Biochemist: The target is a BLUF domain-containing protein from Paracoccus aminophilus.

Target sequence: MHNLNAFFQYAAIRRRARFSAVVGCQVIGAGETWSVLYRSYASISENSPRQIQILRDYSDLVKRCGITGYLHREDEVLFQWFEGPKASVSMMLDLIRCHGSHHGLMIYGNKLQTQRVFSAWSHGSTTTNGVSLFNWANEISKPLHPNSGSALIDFLKTASGQRG

Starting minibinder: MSKKFYSMLSEILYILDELDAIFEKFLKSGKTEEDKEEAKKELLKVYNREKARLEKEGTKGGKIIIKFVGNYVSNLIERIDQ

Modelled complex:
């Protein structure tokens, strides 16, 4: 019983290490780029082993699908921009809508992009990065609502340390 | 959703590992029409096996996995035909 679970995790880890170069090479520069910008509320504590494992698995999956972007967590609020091939973005959005680790999904944008905003996919939080979206938004006197999409993207670039 | 939900992502990744192995084998082949047909047959065999298993279970998580893996396989088949 638990031997099967351990085998599954072990096989997945070894397979992922072997296949990343093949998938990664084909993802960059391929086809149209679509993007999604959303907010949701985490249902799981940032520090729980369950949440940590979800983020590891999610990171592996988005990279295999050719998705770049950034996920920011502040307290229980989640913001993510992710981008990539239309099919990949559509599949990932479906999975995100149904994932039980969060709720209250609101999509700020879902559109065709002329070029990628992020060079990789990564994630961070106010706790780990020391940067706060809510303090940043308050300092520039801009509300965090659907019409603030470009400002939110600028924050996500800054928080990720990636140049846009 | 509890233990089953968290295994959903790991299960997707495990299936994708098998699909990627088939595709990697194709990329290292001569890429003849015979190689293309064999790779597509192998990919669909994995998809149909997992779809049948997950449909028998009948869970909401299983439906999501089937849809995700199906789209992933379709993408690989498209790349084989290029």
């Amino acid at each position: 019983m638990h031997n099967l679970n351990a085998f599954f995790q072990y096989a997945a880890i070894r397979r992922r290490a072997r296949f990343s170069a093949v998938v990664g090479c084909q993802v960059i520069g391929a086809g149209e780029t679509w993007s999604v910008l959303y907010r949701s509320y985490a249902s799981i504590s940032e520090n729980s082993p369950r949440q940590i494992q979800i983020l590891r698995d999610y990171s592996d999956l988005v990279k295999r699908c050719g998705i770049t972007g950034y996920l920011h967590r502040e307290d229980e609020v989640l913001f993510q921009w992710f981008e990539g091939p239309k099919a990949s973005v559509s599949m990932m959005l479906d999975l995100i809508r149904c994932h039980g680790s969060h709720h209250g999904l609101m999509i700020y944008g879902n559109k065709l992009q002329t070029q990628r905003v992020f060079s990789a996919w990564s994630h961070g939080s106010t706790t780990t990065n020391g940067v706060s979206l809510f303090n940043w938004a308050n300092e520039i006197s801009k509300p965090l609502h659907p019409n603030s999409g470009s400002a939110l993207i600028d924050f996500l670039k800054t928080a990720s340390g990636q140049r846009g | 959703m509890s233990k089953k939900f968290y295994s959903m992502l790991s299960e997707i990744l495990y299936i994708l590992d098998e699909l990627d192995a088939i595709f990697e084998k194709f990329l290292k082949s001569g890429k003849t029409e015979e190689d293309k047909e064999e790779a597509k047959k192998e990919l669909l065999k994995v998809y149909n096996r997992e779809k049948a298993r997950l449909e028998k279970e009948g869970t909401k998580g299983g439906k999501i996995i089937i849809k995700f893996v199906g789209n992933y396989v379709s993408n690989l088949i498209e790349r084989i035909d290029q």

Structural biologist: Every structure and binding outcome here is computed rather than measured.

Biochemist: Are the binder mutations Y6→R and S10→H tolerated without loss of affinity?

Structural biologist: No, predicted affinity falls. In the starting design, Y6 on helix 1 rests against target I44, R50 and I54, while S10 hydrogen-bonds to target D57. The variant cannot be placed reliably, and neither mutation can be blamed alone. The start remains the incumbent.

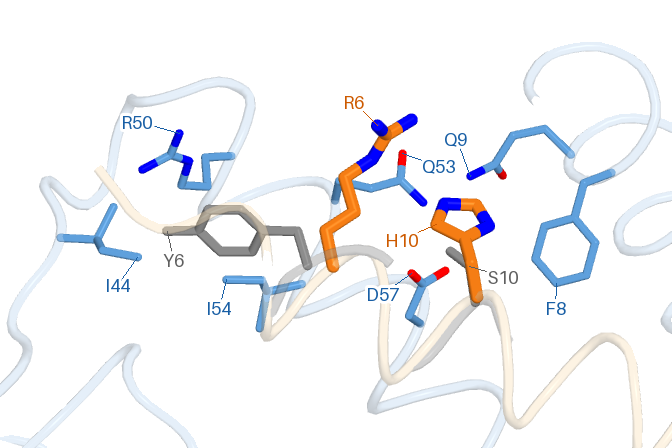
Y6→R and S10→H overlaid on the earlier pose near target I44, R50, I54 and D57, with old side chains gray, new ones orange and target residues blue. In every panel, a dashed line is a polar contact in that particular model; the description keeps to bonds found in a majority of the models.

Biochemist: How would S7→E with N71→F change the interaction?

Structural biologist: It is predicted to strengthen greatly, so both carry forward. Position 7 has no stable contact either way. On helix 3, N71 touches target M91, whereas F71 also reaches V27, A87 and S88. The ring may bury more surface, but the binder also shifts, leaving the credit uncertain.

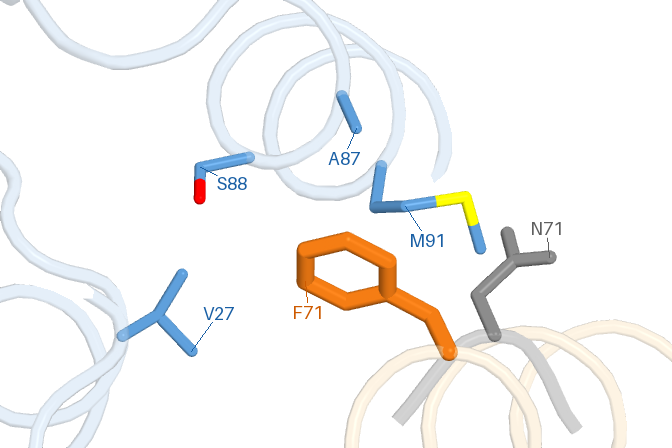
N71→F beside target V27, A87, S88 and M91.

Biochemist: Is the F5→V version a better binder than the incumbent?

Structural biologist: No, it is modelled as poorer. F5 lies against target I54 and L95; valine instead meets H99 and G100 in an altered pose. It is probably too short to span that hydrophobic patch.

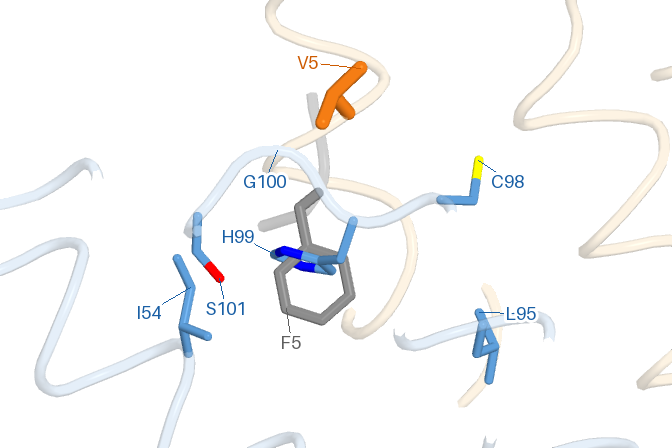
F5→V near target I54, L95, H99 and G100.

Biochemist: Does the binder tolerate L13→R, L16→W and F68→Y together?

Structural biologist: No, predicted affinity drops sharply, and no dependable pose emerges. Both leucines originally touch target R64, and F68 sits among target L61, C65, M91 and M92. Positive charge or bulk beside that arginine, or a hydroxyl in the nonpolar patch, could each be responsible.

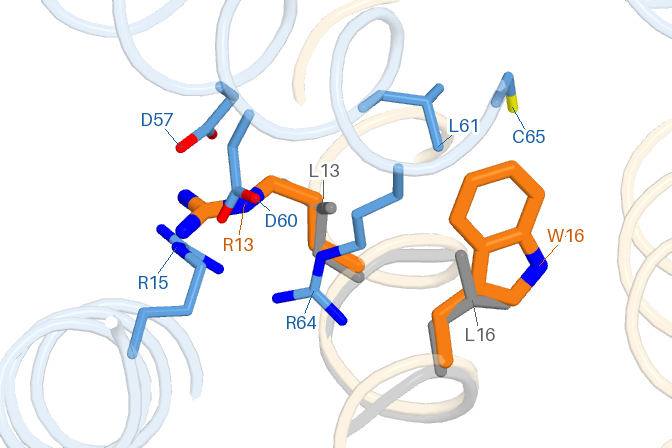
L13→R and L16→W overlaid on the earlier pose near target D57, D60, L61 and R64.

Biochemist: What would E7→F do to the interaction?

Structural biologist: It is expected to weaken it. Unlike glutamate, the ring reaches target L4, N5 and F7, and binder S10 regains its hydrogen bond to target D57. These gains don't explain the decline. E7 stays.

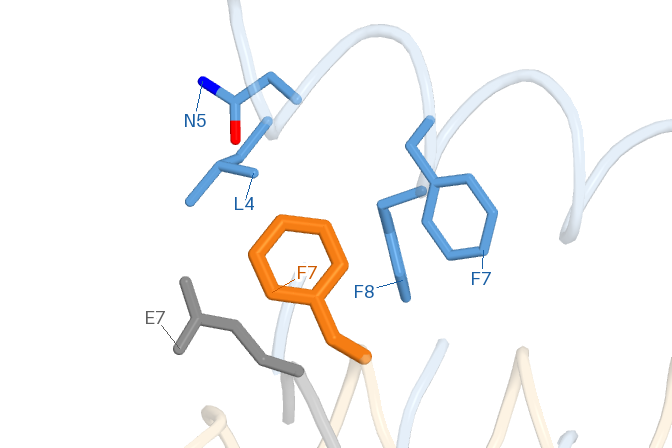
E7→F beside target L4, N5 and F7.

Biochemist: Do E42→K, L44→Q and F71→D make a better binder?

Structural biologist: Yes, predicted binding improves, and this becomes the incumbent. Positions 42 and 44, on helix 2, make no lasting target contact before or after. D71 keeps only target M91, while the pose adjusts and binder F68 gains target L95. The cause is unresolved, but a ring at 71 appears dispensable.

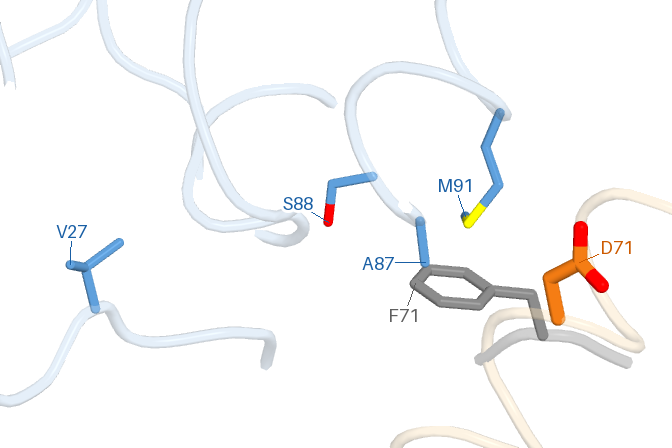
F71→D near target V27, A87, S88 and M91.

Biochemist: Is K67→Q tolerated?

Structural biologist: No, computed affinity falls. K67 forms a salt bridge with target D94, which neutral glutamine only grazes, and binder M8 loses target C98. The charge pair seems useful in this background.

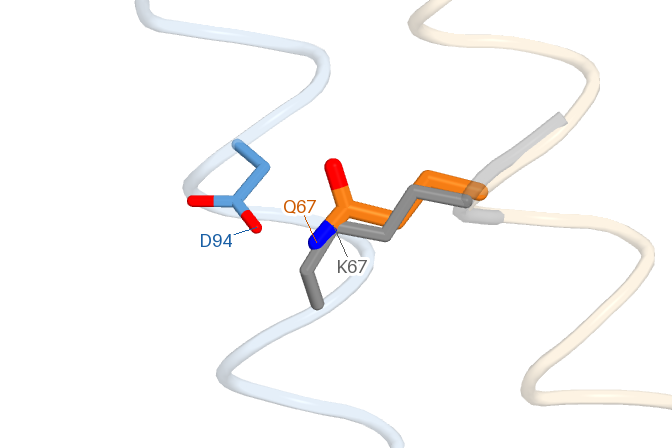
K67→Q beside target D94.

Biochemist: How would K4→S, D71→F and E78→K affect binding?

Structural biologist: They would weaken it, by prediction. S4 newly brushes target R50 and H99, while position 78 stays uninvolved. F71 adds target A87 to M91, but the binder moves and its F68 loses target L95. This trial again questions the ring's value without isolating it.

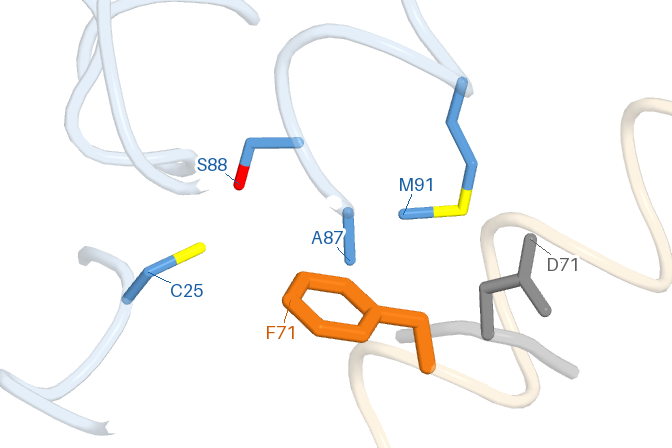
D71→F near target A87, S88 and M91.

Biochemist: Does L16→F improve on the incumbent?

Structural biologist: No, they are predicted to be on par, so L16 stays. Leucine touches target R64, and phenylalanine adds L61. As the pose shifts, binder L9 trades target I54 for Y58, among other exchanges that may cancel out.

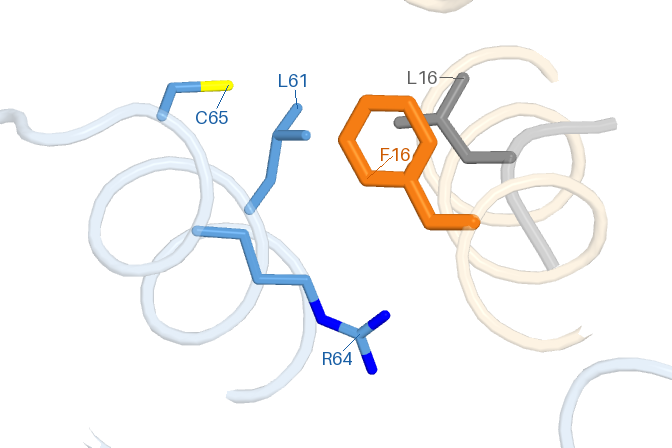
L16→F beside target L61, R64 and C65.

Biochemist: Is L16→F tolerated together with K67→Q?

Structural biologist: Yes, with predicted affinity about unchanged, though neither is kept. F16 again adds target L61, and Q67 leaves target D94 for M91. Since K67→Q alone hurts, the ring's packing may compensate for the missing salt bridge.

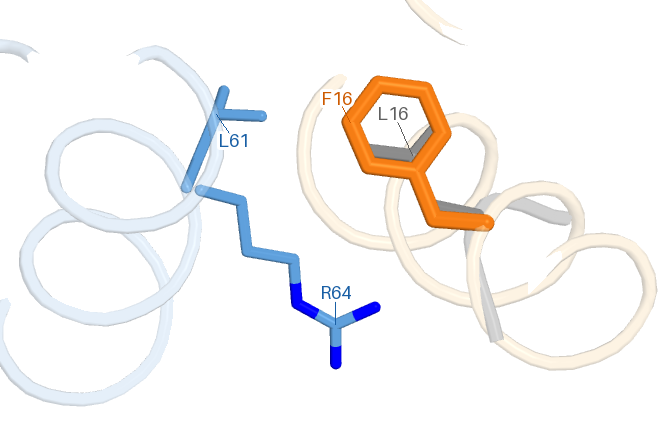
L16→F beside target L61 and R64.

Biochemist: How would Y14→D with K60→P change the interaction?

Structural biologist: Hardly at all in the predictions, and the incumbent stands. Y14 leans on target F7, Y10 and A11, contacts that aspartate gives up. Neither lysine nor proline at 60 engages the target consistently.

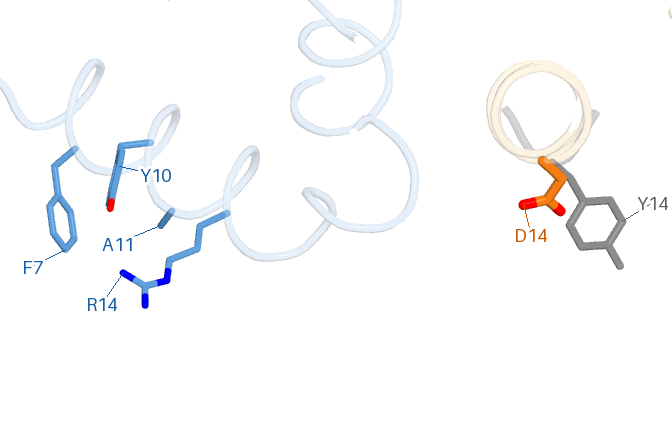
Y14→D near target F7, Y10 and A11.

Biochemist: Is the version with F5→H, L13→M and D20→Q a better binder?

Structural biologist: No, it is modelled as far poorer, with no trustworthy placement. In the incumbent, F5 meets target I54, L95 and S101, L13 nestles against target L61 and its neighbours, and D20 pairs with target R64. Added polarity at 5, altered shape at 13 or lost charge at 20 could all contribute.

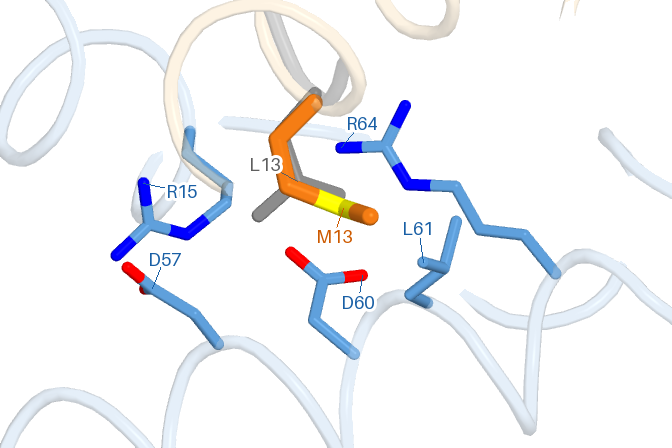
L13→M overlaid on the earlier pose near target D57, D60, L61 and R64.

Biochemist: Can the binder take F5→T, Y14→V and N75→V without losing affinity?

Structural biologist: No, the predicted loss is large. T5 leaves target I54 and L95 for H99 and G100, making a backbone hydrogen bond to H99. V14 loses the tyrosine's contacts, while V75 gains target V27. The resemblance to F5→V makes position 5 a suspect, though unproven.

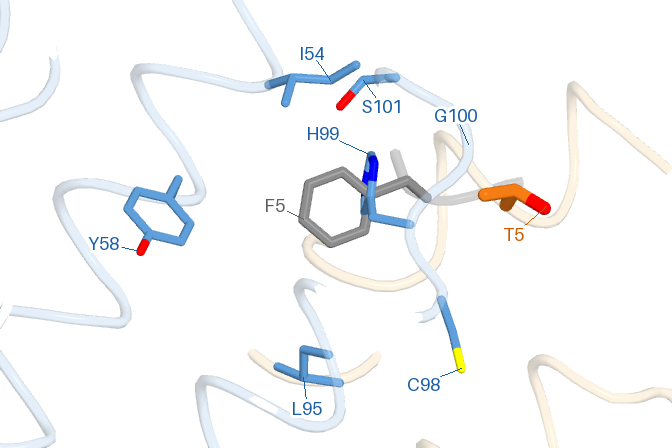
F5→T near target I54, L95, H99 and G100.

Biochemist: What would Y14→D do alone?

Structural biologist: Predicted binding stays about level, and Y14 is retained. Contacts with target F7, Y10 and A11 vanish again, as does binder F68's contact with target L95. The tyrosine's packing apparently contributes little.

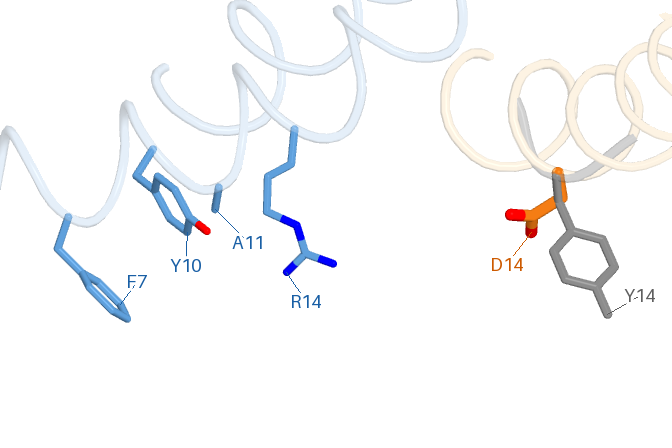
Y14→D near target F7, Y10, A11 and R14.

Biochemist: Do Y6→Q, L27→K and Y72→I beat the incumbent?

Structural biologist: No, computed binding is weaker. Q6 keeps target I54 but loses R50, K27 just reaches target V22, and position 72 switches from target M91 to V23. Binder F68 also loses target M92 and L95 as the pose changes. Removing either aromatic ring might loosen the fit.

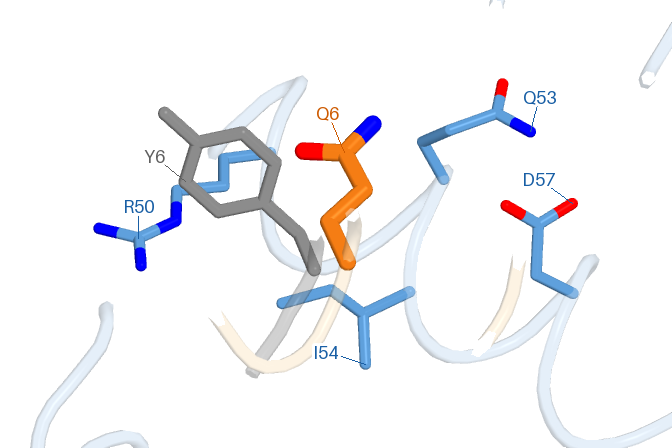
Y6→Q beside target R50, Q53, I54 and D57.

Biochemist: Is L13→Q tolerated?

Structural biologist: No, predicted affinity falls steeply. Leucine fits among target R15, D57, D60, L61 and R64. Glutamine, in a shifted pose, hydrogen-bonds to target D60, R64 and the backbone of D57, but loses most of that packing. Despite its charged rim, this site probably favors a nonpolar group against target L61, and the new bonds may not repay stripping water from an amide.

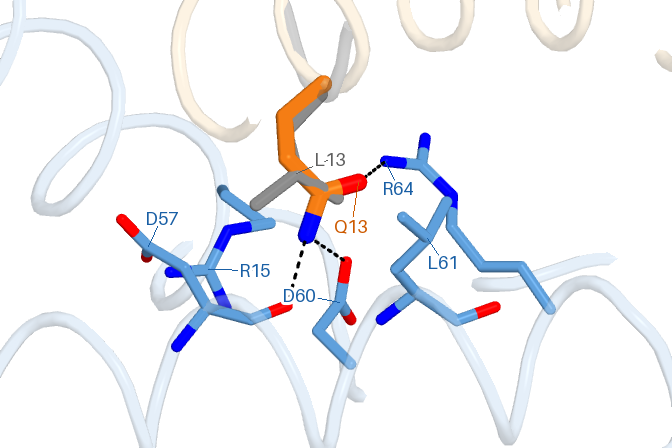
L13→Q among target R15, D57, D60, L61 and R64.

Biochemist: How would N75→M change the interaction?

Structural biologist: It is predicted to strengthen it, and the mutation is kept. N75 has no persistent partner in the incumbent, whereas methionine reaches target V27. The binder resettles, its Y72 gaining target C65 and its M8 losing target C98. A flexible, nonpolar side chain plausibly suits the valine's surface.

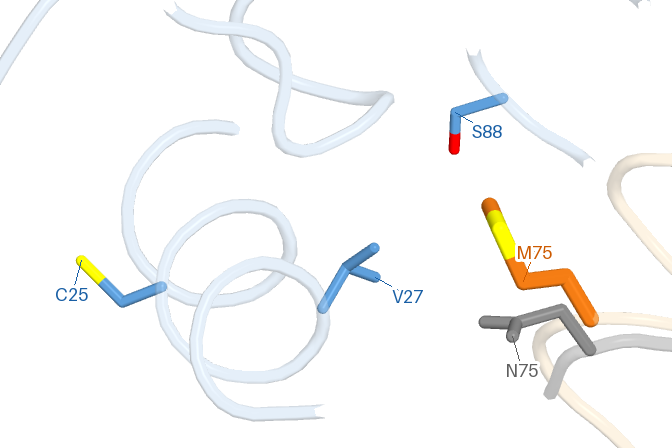
N75→M near target C25, V27 and S88.

Biochemist: Which design is best overall?

Structural biologist: The one carrying S7→E, E42→K, L44→Q, N71→D and N75→M, predicted to bind far better than the start, with a confidently modelled interface.

Final sequence: MSKKFYEMLSEILYILDELDAIFEKFLKSGKTEEDKEEAKKKLQKVYNREKARLEKEGTKGGKIIIKFVGDYVSMLIERIDQ

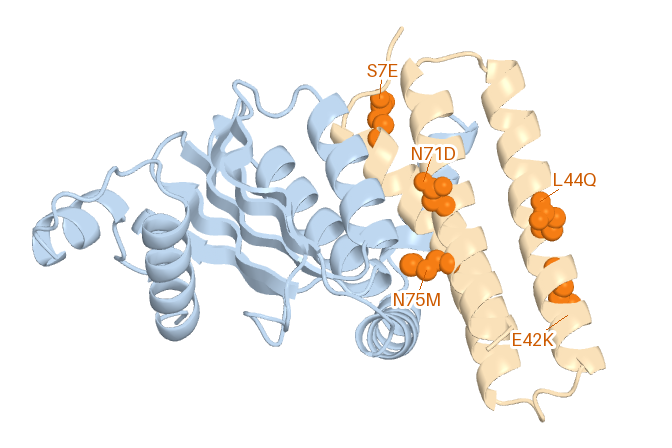
The final complex, with the target pale blue, the binder pale orange and side chains that differ from the start as orange spheres.

Biochemist: What does this target want from a binder?

Structural biologist: The predictions favor hydrophobic packing from helices 1 and 3. Single mutations support a large nonpolar ring at binder position 5 against target I54 and L95, leucine at 13 against target L61, and methionine at 75 against target V27. Binder Y6, F68 and Y72 also line the interface, though they change only alongside other residues.

Around this core, the models favor complementary charges: binder K67 with target D94 and, less directly tested, binder D17 and D20 with target R64. Binder position 14 accepts aspartate, and 16 accepts phenylalanine.

The predictions argue against shrinking binder F5, making L13 polar, putting phenylalanine at 7, or neutralizing K67 without compensation. Extra contacts or hydrogen bonds alone do not ensure better predicted binding.